Mutations in a minibinder modelled against a mycobacterial iron ABC transporter substrate-binding protein

The starting design was a 63-residue helical minibinder that rested two of its helices against the substrate-binding protein of a Mycobacterium iron ABC transporter. All structures and binding effects were computed, and none was measured.

Target sequence: MFAADRMRSLIEAVDQKFAAVAQRHPRWRGKKALLLQGRLWQGNVVATLAGWRTDFLNDMGLVIADSIKPFAVDQRGVIPRDHIKAVLDAADVLIWMTESPEDEKALLADPEIAASQATAQRRHIFTSKEQAGAIAFSSVLSYPVVAEQLPPQISQILGA

Starting design: MKSEEQVERAFKNAKMYEIFLKFLERLAKEGLSDEELSAAFEIYDVGIDEMTPEEFEEYLKKL

Folding the sequences together gives this model.
């Protein structure tokens, strides 16, 4: 009972952190986001489908772009080469779970990503290793880092 | 306003995270390469979807 009450308090505290972001950024509501693996898989872009791993984006007012749904495989969207530009260009902000500057460079060097309007309009966020890990863990113990660091990066793209 | 399912997922995820960190601490005694860390994250990603915290802890003991 005491452990459960403490855990519920932590969940509520994290929820309030993301809710505060949403309250400070009403113009983000309904903007489309994608959460993307920081490296290509066999040449393909891999996206996280809407679900519990992306709830924190919804909590900030964003919605997961529908462009990935046709490519669903289990919990991921595996975007083939000839659909990369169209999928990326359908989102307002693209969050790549990169772990190094080399990951960022490799993504931007990819011909399909480089040719996208998302790249021309600088709608990419490339995470630090710490941010990528915190998102991947998807835990009330890791999300405070995300709530602190990600909103300024989103604001650079979507505005205040 | 989180549903009961969302709360239960949050409880599970917190427990899985603590178990995984203890596993990483064990591995770090030998030095943890980028390849080993990447493999460990793959294990976490599968385990968090497919295992209870108890199953995950038992699985990690075998590694």
């Amino acid at each position: 009972m005491f452990a459960a009450d403490r855990m519920r308090s932590l969940i509520e505290a994290v929820d309030q952190k993301f809710a505060a972001v949403a309250q400070r950024h009403p113009r983000w509501r309904g903007k489309k986001a994608l959460l993307l693996q920081g490296r290509l898989w066999q040449g393909n872009v891999v996206a996280t489908l809407a679900g519990w791993r992306t709830d924190f984006l919804n909590d900030m007012g964003l919605v997961i772009a529908d462009s990935i749904k046709p490519f669903a495989v289990d919990q991921r969207g595996v975007i083939p080469r000839d659909h990369i530009k169209a999928v990326l260009d359908a989102a307002d902000v693209l969050i790549w779970m990169t772990e190094s500057p080399e990951d960022e460079k490799a993504l931007l060097a990819d011909p399909e990503i480089a040719a996208s309007q998302a790249t021309a309009q600088r709608r990419h966020i490339f995470t630090s290793k710490e941010q990528a890990g915190a998102i991947a863990f998807s835990s009330v113990l890791s999300y405070p880092v995300v709530a602190e660091q990600l909103p300024p990066q989103i604001s650079q793209i979507l505005g205040a | 306003m989180k549903s009961e399912e969302q709360v239960e997922r949050a409880f599970k995820n917190a427990k899985m995270y603590e178990i995984f960190l203890k596993f990483l601490e064990r591995l770090a005694k030998e030095g943890l390469s980028d390849e080993e860390l990447s493999a460990a994250f793959e294990i976490y990603d599968v385990g968090i979807d497919e295992m209870t915290p108890e199953e995950f802890e038992e699985y990690l003991k075998k590694l």

The binder's first helix ran past the target's Met7 and Ile11 and along its loop from Phe137 to Leu141. The second helix met the target's Trp52 and formed salt bridges to its Arg53, and both helices touched target Phe137. Each design below was made from, and compared with, the working design, meaning the best obtained up to that point.

The first design had leucine in place of Tyr17 and glutamate in place of Asp49. Predicted binding was weaker, and neither mutation was kept. Leucine reached the same target residues as tyrosine (Phe137, Ser139 and Leu141), and glutamate preserved the salt bridge to target Arg53, although binder Phe11 lost touch with target Ala4. The smaller leucine may have covered the loop less fully, but the contacts gave no clear explanation.

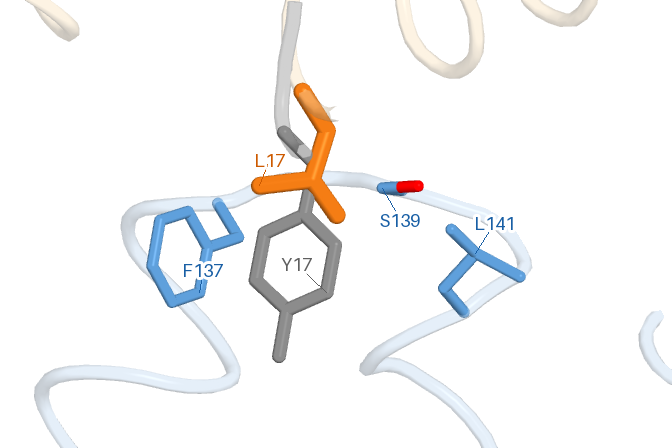
Leucine in place of Tyr17 near target Phe137, Ser139 and Leu141, with the old side chain gray, the new one orange and target residues blue. Only one of the repeated predictions is pictured each time, with dashes for its possible hydrogen bonds; the text follows the consensus of the predictions, so the two can differ.

Alanine in place of Val7, together with aspartate in place of Asn13, made predicted binding far weaker. The design could not be placed reliably on the target and was dropped. Val7 had only grazed the target, whereas Asn13 had hydrogen-bonded to the backbone of target Ser138. Aspartate lacks the amide that lets asparagine donate such a bond, which may have mattered.

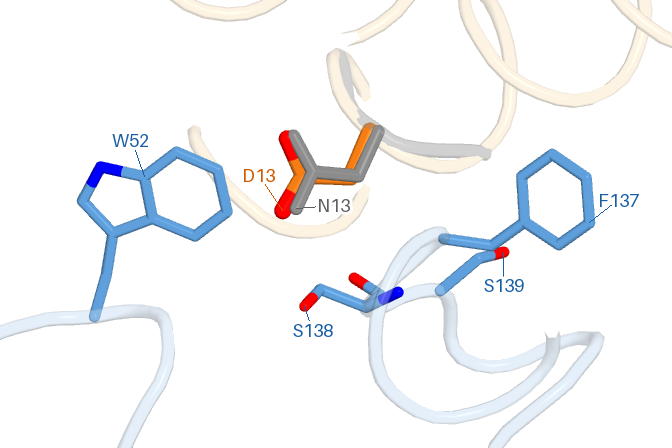
Aspartate in place of Asn13, overlaid on the earlier pose, with target Trp52 and Phe137 to Ser139.

With arginine in place of Lys2 and lysine in place of Phe41, predicted binding was essentially unchanged, and the starting design was retained. Arginine kept the salt bridge to target Asp15, lost the one to Asp59 and added contact with Ile11. Lys41 gave up the contact with target Phe137 and only brushed Glu99 and Lys129, suggesting that a ring at position 41 was dispensable.

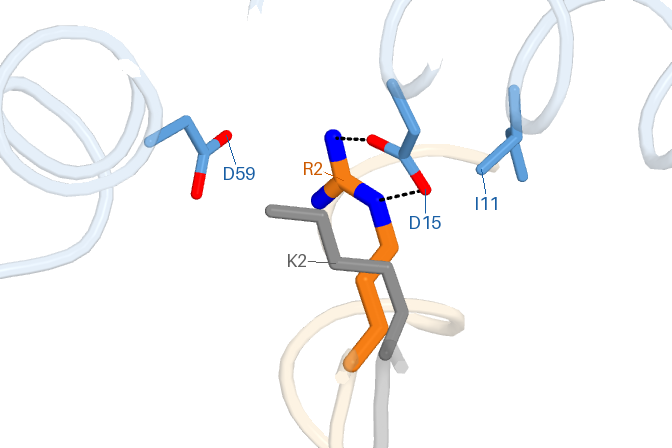
Arginine in place of Lys2, with target Ile11, Asp15 and Asp59.

Leucine in place of Phe41 and methionine in place of Ile48 gave stronger predicted binding, and this became the working design. The two positions still lay against target Phe137 and Trp52, respectively, while binder Asp45 gained a backbone hydrogen bond to target Arg53. The more flexible side chains may have let the second helix settle better, although their separate contributions were unknown.

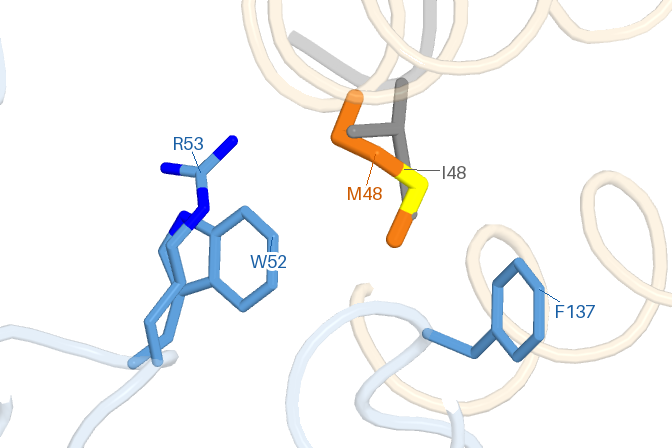
Methionine in place of Ile48, with target Trp52, Arg53 and Phe137.

Leucine in place of Tyr17 and glutamate in place of Asp49 were then tested on this background. Predicted binding weakened, so the pair was discarded. Position 17 again kept its partners. Glu49 retained the salt bridge to target Arg53 but not the hydrogen bond that Asp49 had by now formed with target Trp52. The new bond from Asp45 also vanished, as did the salt bridge from Lys2 to target Asp15. The longer glutamate may have fitted this polar site less well.

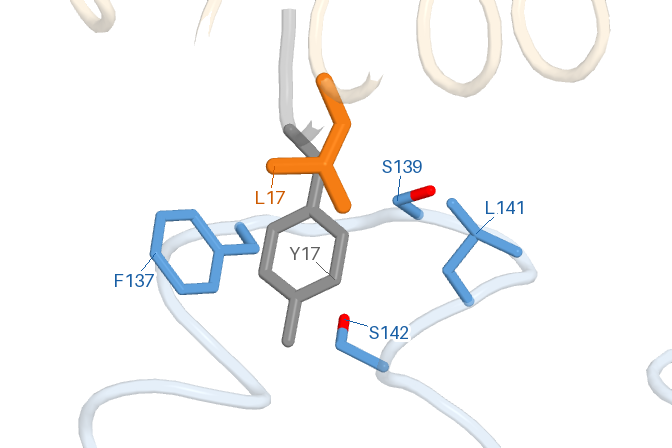
Leucine in place of Tyr17, with target Phe137, Ser139, Leu141 and Ser142.

A single mutation, phenylalanine in place of Met16, strengthened predicted binding and was carried forward. Neither side chain made a lasting contact with the target, and the only addition was between binder Asn13 and target Trp52. The benefit may therefore have been indirect, perhaps through firmer packing within the binder.

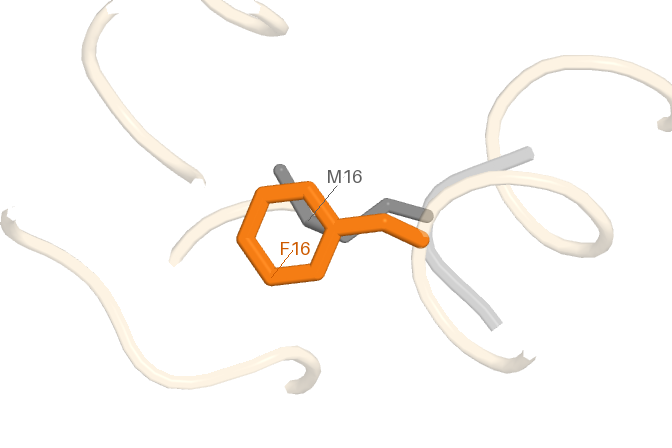
Phenylalanine in place of Met16, with no target residue close enough to be drawn.

The next design combined phenylalanine in place of Asn13, glutamine in place of Lys15 and serine in place of Asp49. Predicted binding was much weaker, with no dependable bound arrangement, and all three were rejected. Lys15 had been outside the interface. Phenylalanine, however, could not reproduce the side-chain hydrogen bond to target Ser138, and serine could not form a salt bridge with target Arg53. Either loss could have contributed.

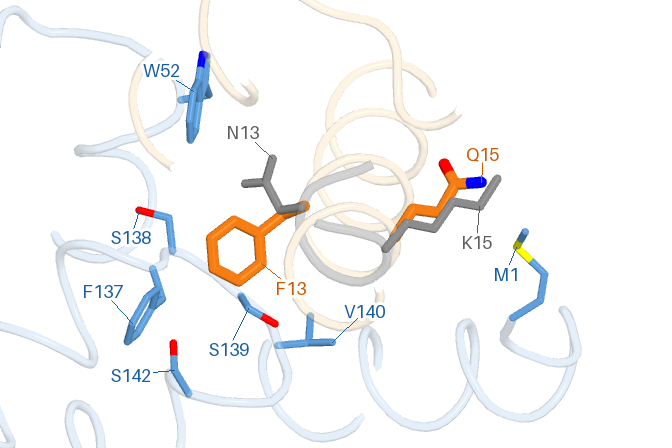
Phenylalanine in place of Asn13 and glutamine in place of Lys15, overlaid on the earlier pose, with target Trp52 and Phe137 to Val140.

Glutamine in place of Ala10 and lysine in place of Glu50 left predicted binding about the same and were not adopted. Alanine had touched only target Ile11, while glutamine also reached Val140 and hydrogen-bonded to its backbone. Position 50 stayed clear of the target. There was evidently room at position 10, though the added contacts brought no net gain.

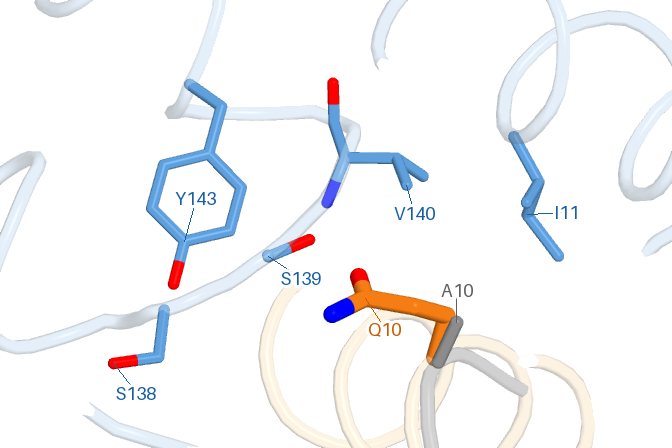
Glutamine in place of Ala10, with target Ile11, Ser138 to Val140 and Tyr143.

For tyrosine in place of Glu18 and phenylalanine in place of Tyr44, predicted binding was far weaker, and the working design stood. Position 18 had no persistent target partner before or after. Phe44 still lay against target Phe137 but lacked the hydroxyl that had bonded to its backbone, and Asp49 lost its hydrogen bond to target Trp52. Keeping a bulky ring there without its polar bond may have been costly, though Tyr18 could also have been responsible.

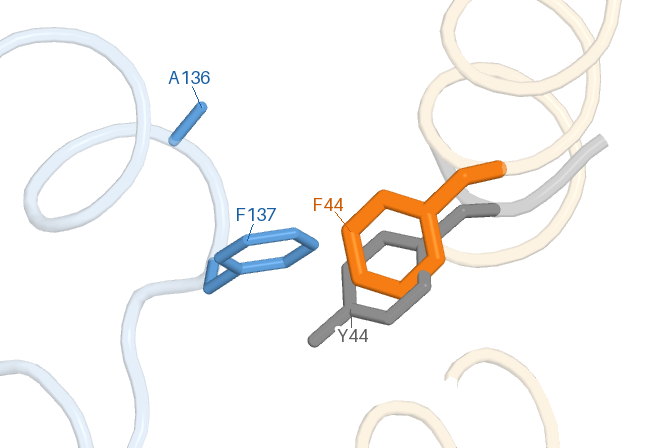
Phenylalanine in place of Tyr44, with target Ala136 and Phe137.

Arginine in place of Ala10 with phenylalanine in place of Met48 also weakened predicted binding sharply. No trustworthy complex emerged, and the design was set aside. Arginine may have brought an unwelcome charge beside the nonpolar target Ile11, or a rigid ring may have fitted against target Trp52 less well than methionine.

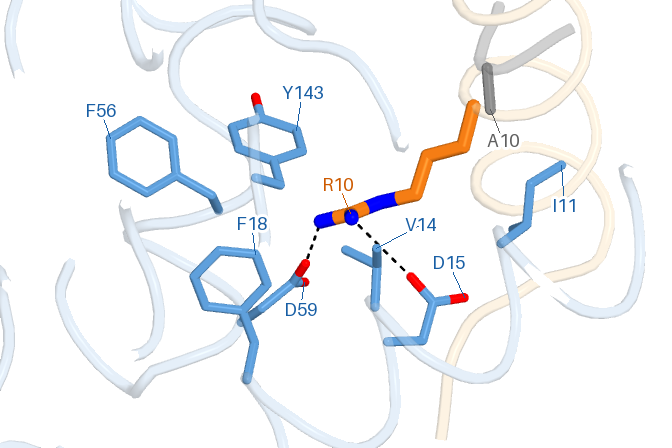
Arginine in place of Ala10, with target residues including Ile11, Asp15 and Tyr143.

Another design carried glutamine in place of Ala10, alanine in place of Glu36 and glycine in place of Tyr44. Predicted binding was stronger, and all three entered the working design. Position 36 remained away from the target, and Gly44 scarcely reached target Phe137, so the tyrosine's hydrogen bond was not indispensable. The binder shifted, with Gln10 touching target Ile11, Ser139 and Tyr143 and bonding to the Val140 backbone. Asn13 traded target Trp52 for Ser139, and Ala14 met target Leu141. Since Gln10 had not helped in its earlier pairing, removing the large ring may have allowed the new fit, but no design isolated this.

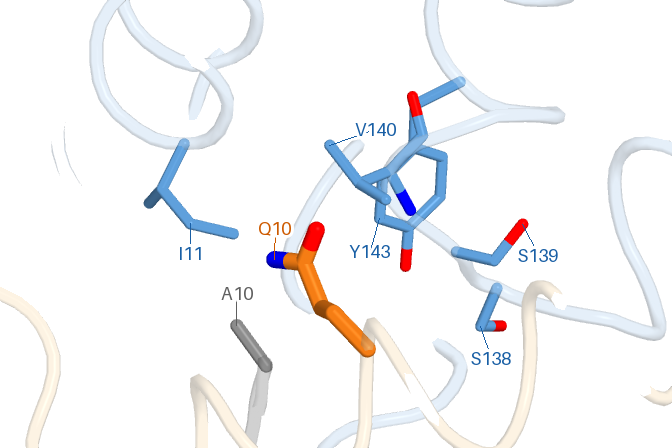
Glutamine in place of Ala10, with target Ile11, Ser138 to Val140 and Tyr143.

Predicted binding with isoleucine in place of Val7 and phenylalanine in place of Gln10 was stronger still, and both were kept. Ile7 touched target Met7 and Ile11, as valine had. Phe10 lay against target Ile11, Ser138, Ser139, Val140 and Tyr143, and its main chain hydrogen-bonded to that of Val140. The ring probably suited this partly hydrophobic recess, and the backbone bond required no polar side chain.

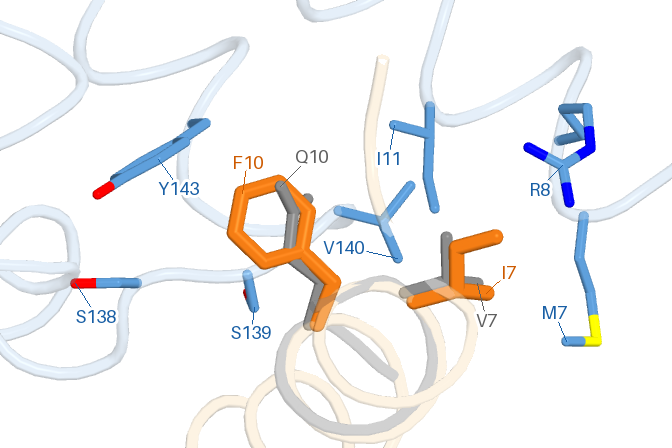
Phenylalanine in place of Gln10 and isoleucine in place of Val7, with target Met7, Ile11, Val140 and Tyr143.

Glutamate in place of Met48 and leucine in place of Phe56 produced far weaker predicted binding and were rejected. The binder's position became uncertain. Met48 had spanned target Trp52 and Phe137, and Phe56, in the binder's third helix, had also touched Phe137. A carboxylate between two aromatic rings would be poorly hydrated, and the smaller leucine may have compounded the loss.

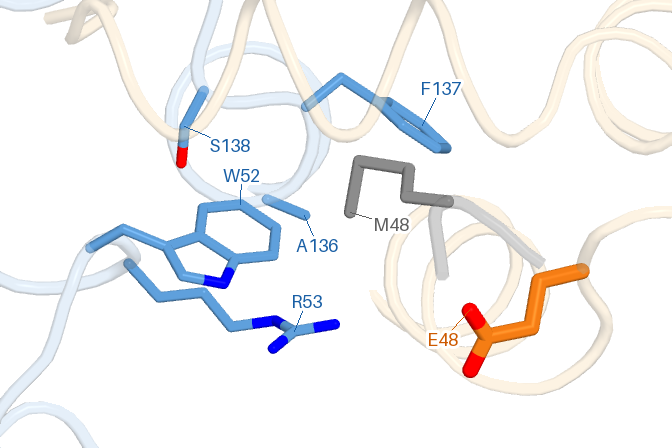
Glutamate in place of Met48, overlaid on the earlier pose, with target Trp52, Arg53 and Phe137.

When lysine was put in place of both Arg9 and Phe16, predicted binding became much weaker, and neither was retained. Lys9 still touched target Trp52, and Lys16 touched target Phe137, which Phe16 had by now come to contact. The second helix lost its links from Leu41 to target Phe137, Asp45 to Arg53 and Met48 to Trp52, gaining others to target Ala132 and Gln37. A charge at position 16 may have unsettled the nonpolar cluster around target Phe137.

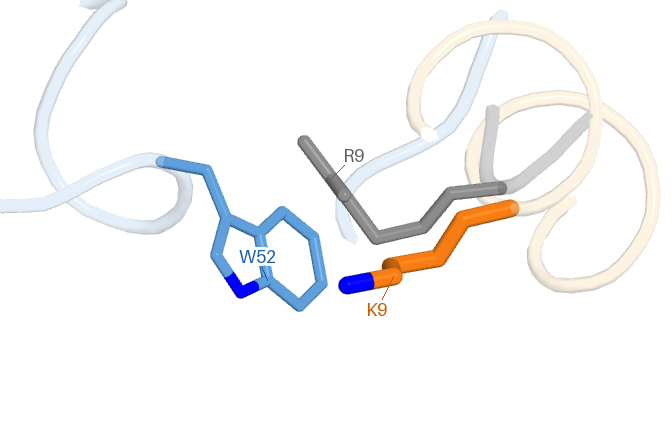
Lysine in place of Arg9, with target Trp52.

Glutamate in place of Phe11 and methionine in place of Phe16 weakened predicted binding, leaving the working design unchanged. Phe11 had covered target Met7, Leu10, Ile11 and Val140, but glutamate, a poor chemical match for that greasy patch, reached only Met7. Met16 still touched target Phe137. A few contacts appeared elsewhere, but Phe10 lost its backbone bond and Leu24 parted from target Lys129 and Glu130.

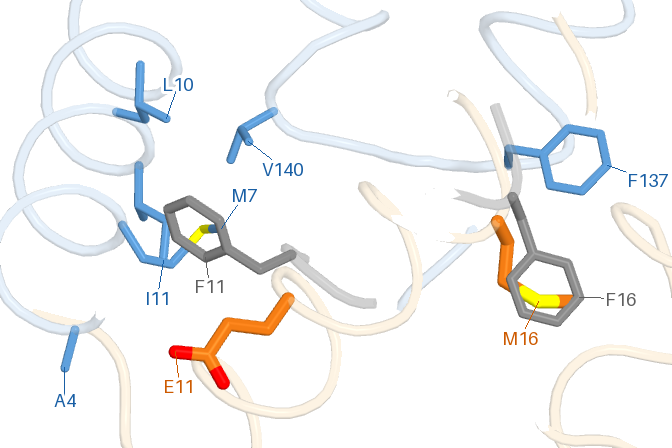
Glutamate in place of Phe11 and methionine in place of Phe16, with target Met7, Leu10, Ile11, Phe137 and Val140.

With methionine in place of Phe16 and leucine in place of Tyr17, predicted binding was far weaker. No credible placement was found, and the design was dropped. Both rings had touched target Phe137, and Tyr17 had also covered target Gly133, Ala134, Leu141 and Ser142. Leucine was probably too small for this surface, consistent with the weaker predictions for every design containing it at position 17.

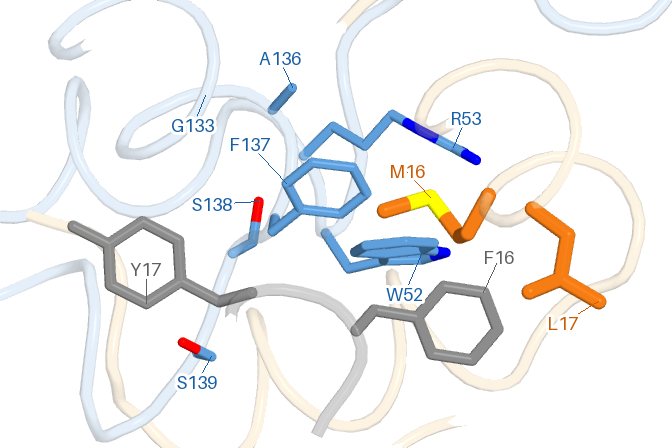
Leucine in place of Tyr17 and methionine in place of Phe16, overlaid on the earlier pose, with target Gly133 and Ala136 to Ser139.

The best design overall carried Ile7, Phe10, Phe16, Ala36, Leu41, Gly44 and Met48. Its interface was modelled with confidence, and its predicted binding was far stronger than at the start.

Final design: MKSEEQIERFFKNAKFYEIFLKFLERLAKEGLSDEALSAALEIGDVGMDEMTPEEFEEYLKKL

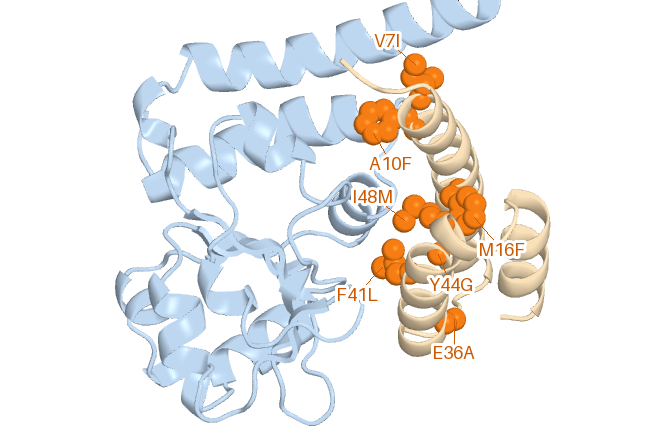
The final complex, with the target pale blue, the binder pale orange and side chains that differ from the start as orange spheres.

Taken together, the predictions favored a nonpolar collar around target Phe137, formed by the binder's aromatic Phe16, Tyr17, Phe20 and Phe56 and its flexible Leu41 and Met48, the last also meeting target Trp52. They favored a second hydrophobic group, Ile7, Phe10 and Phe11, over target Met7, Ile11, Val140 and Tyr143. The favored polar anchors were Asn13 at the target Ser138 backbone and aspartates at 45 and 49 facing target Arg53, while position 44 could be as small as glycine. The predictions argued against charged side chains at binder positions 10, 11, 16 and 48, leucine at 17 and replacement of Asn13 or Asp49, although each of these was tested only alongside other mutations.